The binder covers a mixed surface on its target, a PAS domain-containing protein from Gammaproteobacteria. A helix there presents hydrophobic and charged side chains, beside a strand and loops rich in arginine and lysine. The binder is an antibody Fv, with residues numbered sequentially along each chain shown.

Target: MENYALLAFRHAPTPIVVLSYRRIKALNDAFANLFGYTHDELLNQSMQKLFPSVEDFEKIGKEALTGLGLQTNRHYCDERFMRHKTGEIFWATTHGRTLTPDDPFKLAIWHFEKKPQVLSESQLTAREAQIAQYVV

Starting design: VH: EVQLVESGGGLIQPGGSLRLSCAASGLTLSSYNMHWVRQAPGKGLEWVSVLEIDGDTDYADSVKGRFTISRNNSKNTLYLQMNSLRAEDTAIYYCARLKKFGLDSWGQGTLVTVSS VL: DIQMTQSPSSVSASVGDRVTITCRASQGISIYLAWYQQKPGKAPQLLIYAASYLQSGVPPRFSGSGSGTDFTLTITSLQPEDFASYYCQQSWDSFPWTFGGGTKVEIK

Predicted structure:
Amino acid sequence: MENYALLAFRHAPTPIVVLSYRRIKALNDAFANLFGYTHDELLNQSMQKLFPSVEDFEKIGKEALTGLGLQTNRHYCDERFMRHKTGEIFWATTHGRTLTPDDPFKLAIWHFEKKPQVLSESQLTAREAQIAQYVV
Amino acid sequence: EVQLVESGGGLIQPGGSLRLSCAASGLTLSSYNMHWVRQAPGKGLEWVSVLEIDGDTDYADSVKGRFTISRNNSKNTLYLQMNSLRAEDTAIYYCARLKKFGLDSWGQGTLVTVSS
Amino acid sequence: DIQMTQSPSSVSASVGDRVTITCRASQGISIYLAWYQQKPGKAPQLLIYAASYLQSGVPPRFSGSGSGTDFTLTITSLQPEDFASYYCQQSWDSFPWTFGGGTKVEIK
């Protein structure tokens, strides 16, 4: 018998990943396709290679820990550069929430929305500066 | 009240095998990532192994291939199967529960001595 | 693997003293660091998680600070029950989640 919940997760058009203590425990096809990896390449791995730099990953690690688990907020949302398997850097909106309020990092779900290539002048300037930082 | 009780330690010759048990009460083991940590006599703490909620496992390089972490959900018990034991495996072995990026509950430990 | 270098390895102190223990990671670990206390013959106990957050039931004389690679555990007024060994542990990313070498706090 087909598991309709698993089918819905697998085929949802929104990139979704489930983390436990910052390790990838589940991901749908949209998430794998967004970053250019296979499921096997990402399952049980760190998110680190999906970020443009070690420094960016450290900073976001603190922000996510604080926003999801150490505050009364159970949601975290920002916009940030992410890194495709090919090395391409892209801009995305990220959304995180805990599924386990008593231990907020035991299960956290994240979804992503790749941002359009066209940006406002101010957004383009910020993106340009951030990209230059990573290319140097 | 969360309690973790290790057992199964003892004296064993090099090359031998032992299975350690960690019986849990006050928590459901399958709902938490569980760790084994060891401490050689007079030495510091050394991380040994983890069993994650979904059954994924990992091991310190020093024990990889020789030790196997597992659980029996119906008995609410965590295990560490230790094969091909060496003198450097002599230690007190603790089981511990992960919560909020900390090992917040520990058992009292069980001593394993590997000696000729 | 991330190496955790803890210093000093031991310190002699009197009741009432301020004691500072440091822990250095071989790479950035953000705030993913825990501190444990171990009294002789006992299992370790969690003191601090996420670098600076006290575990429930831990006295306020204990505090943690730091981010990145350098971390500090401070006891502001040492009590008789604080004579113990102290360990840091990183929980940054990939296993193993390594411990520091420990610091033994002894009566002077």

All structures and binding outcomes here are computed predictions, with no experiment behind them. Each variant is compared with the parent, meaning the best design so far.

## Variant 1: light-chain Y32H

Problem: What is light-chain Y32H, in CDR-L1, predicted to do to binding?

Solution: It weakens predicted binding greatly, and the parent stays. The tyrosine rests against target R22, G61 and L65 and hydrogen-bonds to the G61 backbone. With histidine, the complex cannot be modelled reliably, so the new contacts are unknown. A smaller, more polar ring may suit this patch poorly.

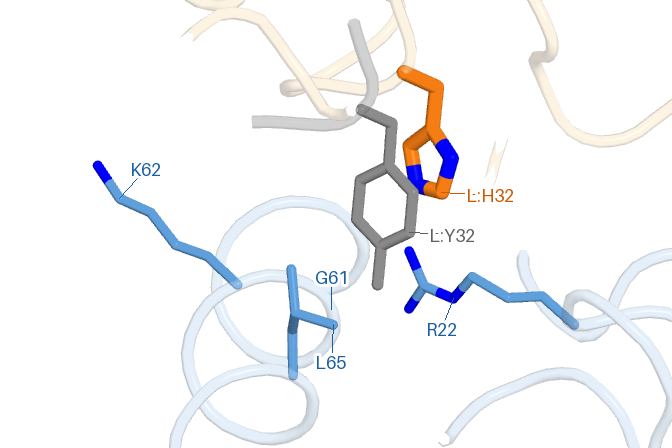
Light-chain Y32H, with the old side chain gray, the new one orange, and target R22, G61, K62 and L65 blue. Only one of the repeated predictions is pictured each time, with dashes for its possible hydrogen bonds; the text follows the consensus of the predictions, so the two can differ.

## Variant 2: heavy-chain K100P

Problem: Would heavy-chain K100P, in CDR-H3, be expected to make binding worse or better?

Solution: Far worse, so it is dropped. The lysine lies against target D103, and its backbone hydrogen-bonds to target Y21 and D103. No dependable binding geometry emerges with proline, which has no amide hydrogen and restricts the backbone, so it may distort the loop.

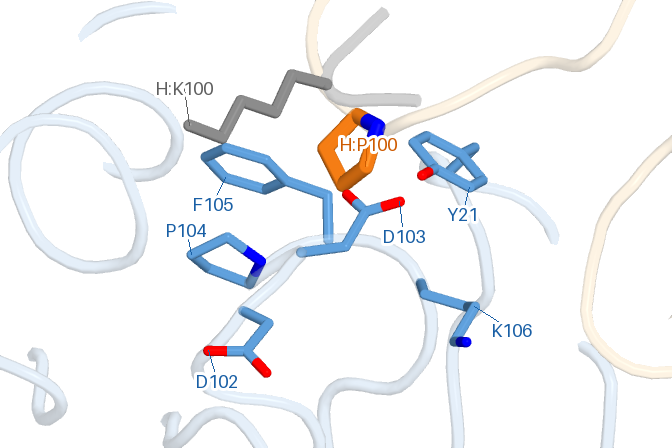
Heavy-chain K100P, overlaid on the parent's pose, near target Y21, D103 and F105.

## Variant 3: light-chain Y32F

Problem: True or false: compared with the parent, light-chain Y32F changes predicted binding very little.

Solution: False; predicted binding improves, and this variant becomes the parent. Phenylalanine still touches target R22 and G61, trades L65 for F105, and gives up the hydrogen bond to G61. The site seems to prefer a nonpolar ring to a hydroxyl-bearing one.

Elsewhere, heavy-chain D56 gains a salt bridge to target K25, and light-chain W92 gains a hydrogen bond to target Q48 but stops packing against R22. Heavy-chain F101 leaves target L65, and light-chain S30 loses its bond to the target K62 backbone.

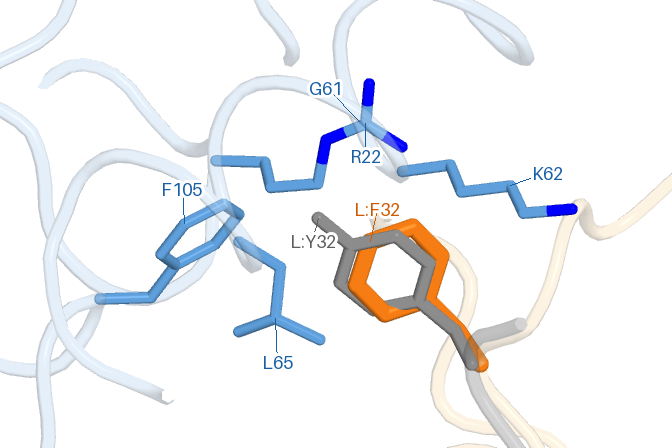
Light-chain Y32F among target R22, G61, K62, L65 and F105.

## Variant 4: heavy-chain K100P

Problem: What does heavy-chain K100P do to predicted binding in the new parent?

Solution: It again weakens it greatly and is discarded. Here the lysine contacts target D103 and bonds to it through its own backbone, while the proline variant has no trustworthy placement. The loop's apparent intolerance of proline survives the light-chain change.

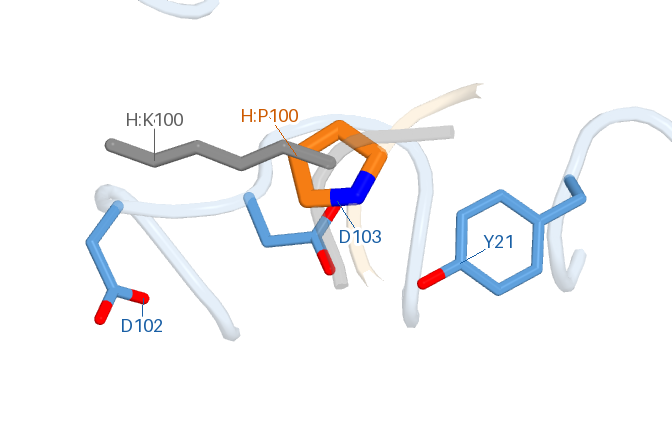
Heavy-chain K100P beside target Y21, D102 and D103.

## Variant 5: heavy-chain D54G

Problem: Would heavy-chain D54G, in CDR-H2, make modelled binding worse or better?

Solution: Neither, so the parent stays. Glycine gives up the aspartate's packing and salt bridge with target K25 and makes no lasting contact. Heavy-chain D56 also loses its salt bridge to target R23 and its packing against N44, while light-chain W97 gains contact with target Y21. The D54 salt bridge may be dispensable because other CDR-H2 acids also pair with K25.

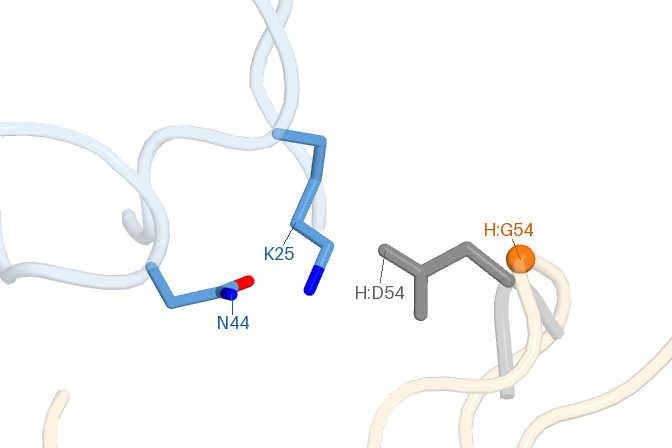
Heavy-chain D54G next to target K25 and N44.

## Variant 6: heavy-chain Y32F

Problem: True or false: heavy-chain Y32F, in CDR-H1, makes little difference to predicted binding.

Solution: True, and it is not kept. The tyrosine only grazes target K106, whereas phenylalanine settles against it. Closer contact with this flexible loop lysine apparently adds little.

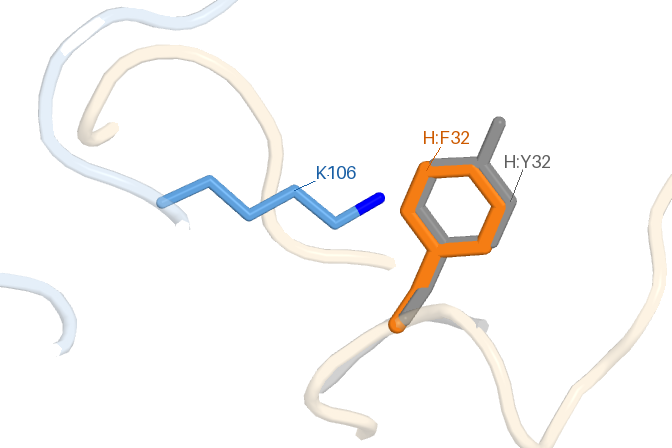
Heavy-chain Y32F alongside target K106.

## Variant 7: light-chain D93A

Problem: What is light-chain D93A, in CDR-L3, expected to do to binding?

Solution: Nothing notable; predicted binding holds steady and the parent remains. The aspartate hydrogen-bonds to target S46 and sits against S46 and F57, while alanine merely brushes these and R23. Light-chain S30 gains a backbone hydrogen bond to target E58, and light-chain W92 now leans on target Q48, which may offset the loss.

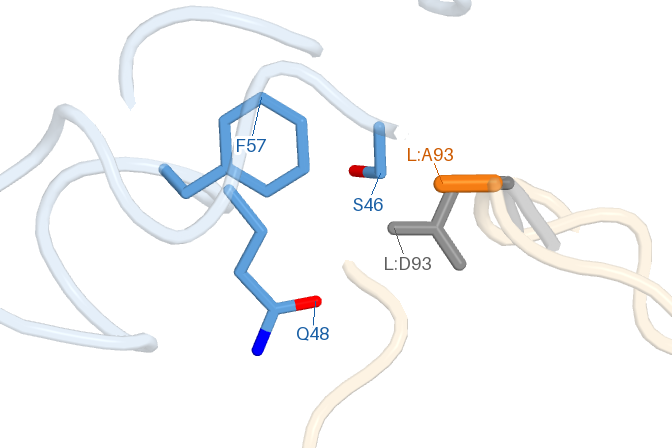
Light-chain D93A near target S46, Q48 and F57.

## Variant 8: light-chain W92F

Problem: Would light-chain W92F, in CDR-L3, leave predicted binding worse or better?

Solution: Better, and it is carried forward. Both rings lie against target F57 and E58, but the tryptophan's hydrogen bond to target Q48 gives way to one between the F92 backbone and target R22. Light-chain S30 adds a backbone hydrogen bond to target E58, and light-chain W97 meets target Y21. The smaller ring probably lets the light-chain loops seat more closely.

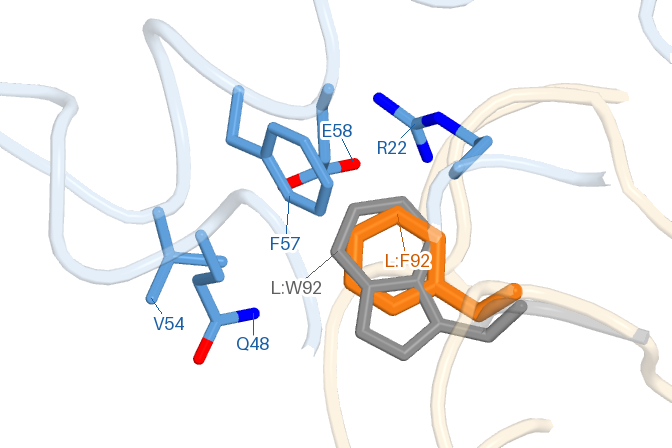
Light-chain W92F with target R22, Q48, V54, F57 and E58.

## Variant 9: light-chain A50I

Problem: True or false: light-chain A50I, in CDR-L2, hardly alters computed binding.

Solution: False; computed binding improves, and the replacement joins the parent. Alanine scarcely reaches target L65, whereas isoleucine presses against it. The longer hydrocarbon side chain likely fills a gap and shields this helix leucine from water.

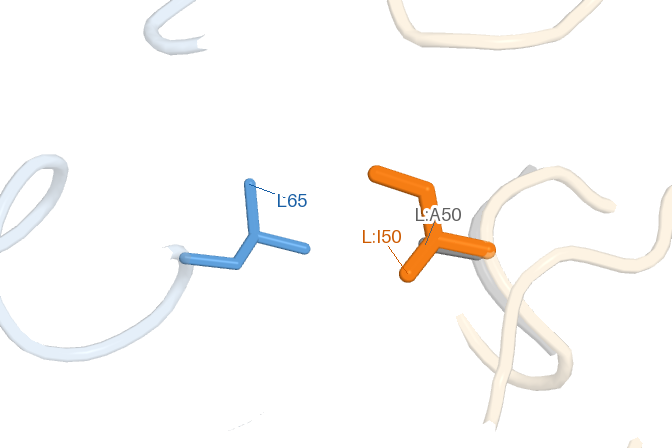
Light-chain A50I beside target L65.

## Variant 10: light-chain D93N

Problem: What does light-chain D93N do to modelled binding?

Solution: It weakens it, so the aspartate stays. Asparagine still touches target S46, but hydrogen-bonds to Q48 instead and leaves F57. Light-chain F92 loses its backbone bond to target R22, and light-chain W97 parts from target Y21. Since alanine is tolerated in an earlier parent, lost charge alone is an unlikely cause; the new bond may pull the loop out of position.

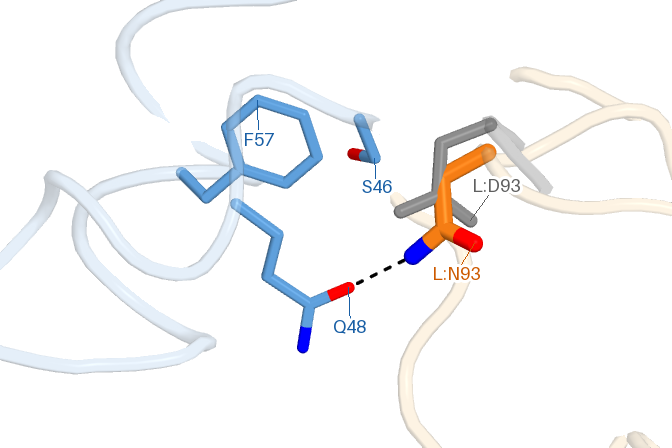
Light-chain D93N next to target S46, Q48 and F57.

## Variant 11: light-chain F32L

Problem: Would light-chain F32L be predicted to bind the target worse or better than the parent?

Solution: Worse, and phenylalanine is retained. Leucine keeps target R22 and picks up L65, but loses G61 and F105. Light-chain D93 gains a hydrogen bond to target Q48, while light-chain S30 loses a backbone bond to target E58 and light-chain W97 leaves target Y21. Hydrophobicity alone seems insufficient: a flat ring may fit better over the helix glycine.

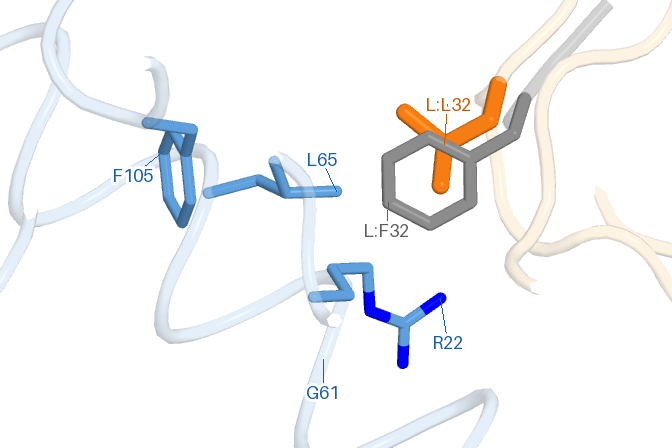
Light-chain F32L among target R22, G61, L65 and F105.

## Variant 12: heavy-chain K100N

Problem: True or false: heavy-chain K100N leaves predicted binding close to the parent's.

Solution: True, so the parent is unchanged. Asparagine preserves both the packing and the backbone hydrogen bond with target D103, and adds a bond to the target D102 backbone. Together with the proline results, this suggests that backbone geometry matters more here than positive charge.

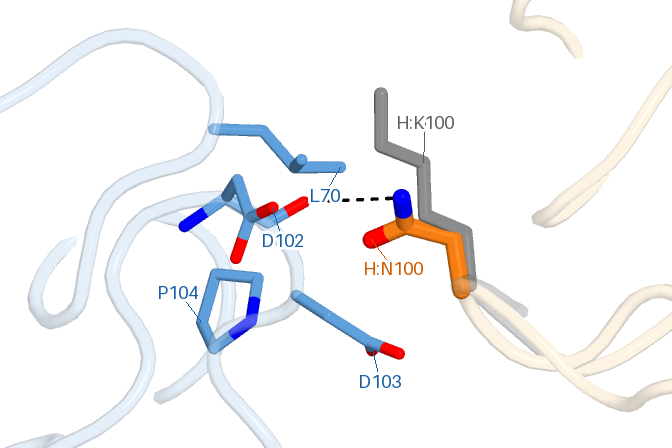
Heavy-chain K100N near target L70, D102, D103 and P104.

## Variant 13: light-chain D93F

Problem: What effect is light-chain D93F predicted to have on binding?

Solution: It weakens predicted binding and is set aside. The ring contacts target S46, Q48 and F57 but cannot make the aspartate's hydrogen bond to S46. Light-chain S30 loses a backbone bond to target E58. Heavy-chain D56 loses its salt bridge to target R23 and swaps packing against N44 for a hydrogen bond. The added bulk may shift the whole binder.

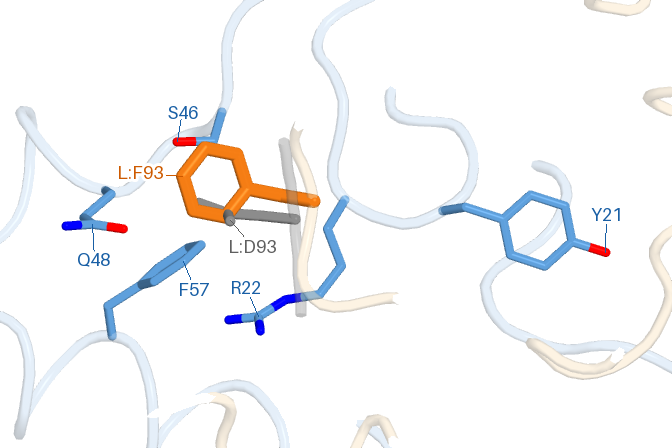
Light-chain D93F with target Y21, R22, S46, Q48 and F57.

## Variant 14: light-chain F92W

Problem: Would light-chain F92W make computed binding worse or better, now that light-chain I50 is present?

Solution: Worse, so F92 stays. Tryptophan keeps target F57 and E58 but bonds to Q48 in place of R22. Light-chain S30 loses its added bond to target E58, and light-chain W97 loses target Y21. This reversal of variant 8 supports the idea that the smaller ring fits better.

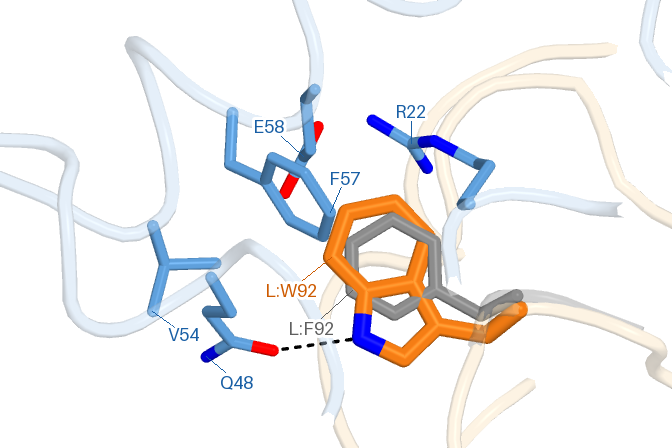
Light-chain F92W beside target R22, Q48, V54, F57 and E58.

## Variant 15: heavy-chain D56S

Problem: True or false: heavy-chain D56S, in CDR-H2, changes modelled binding very little.

Solution: True, and the parent stands. The aspartate forms salt bridges with target R23 and K25 and rests against N44, while serine hydrogen-bonds to K25 and N44. Neutral bonds may suffice because heavy-chain E52 still pairs with both basic residues.

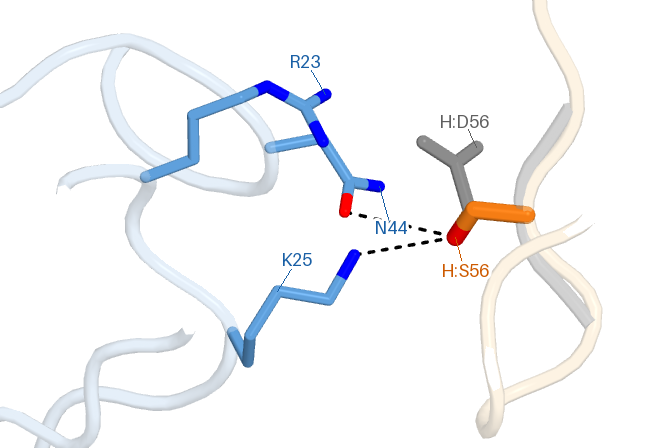
Heavy-chain D56S near target R23, K25 and N44.

## What this target wants

The best design combines light-chain Y32F, A50I and W92F, and is predicted to bind far better than the starting design, with a confidently modelled interface.

Final design: VH: EVQLVESGGGLIQPGGSLRLSCAASGLTLSSYNMHWVRQAPGKGLEWVSVLEIDGDTDYADSVKGRFTISRNNSKNTLYLQMNSLRAEDTAIYYCARLKKFGLDSWGQGTLVTVSS VL: DIQMTQSPSSVSASVGDRVTITCRASQGISIFLAWYQQKPGKAPQLLIYIASYLQSGVPPRFSGSGSGTDFTLTITSLQPEDFASYYCQQSFDSFPWTFGGGTKVEIK

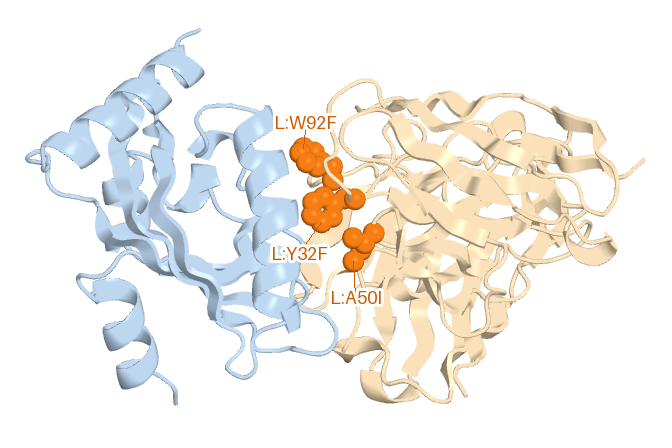
The final complex, with the target pale blue, the binder pale orange, and the side chains from light-chain Y32F, A50I and W92F as orange spheres.

The predictions favor well-fitted nonpolar side chains along the target helix: phenylalanine at light-chain 32 against target R22, G61 and F105, isoleucine at light-chain 50 against target L65, and phenylalanine at light-chain 92 against target F57 and E58. Heavy-chain L98 and F101 and light-chain W97 surround target Y21, though no variant tests them.

Heavy-chain E52, D54 and D56 face the basic patch of target R23 and K25, and either aspartate can individually give way to the small neutral residue tried. Heavy-chain 100 accepts lysine or asparagine, both of which keep the backbone bond to target D103, and light-chain 93 accepts aspartate or alanine.

The predictions argue most strongly against proline at heavy-chain 100 and histidine at light-chain 32. They also disfavor leucine or tyrosine at light-chain 32, tryptophan at light-chain 92, and asparagine or phenylalanine at light-chain 93.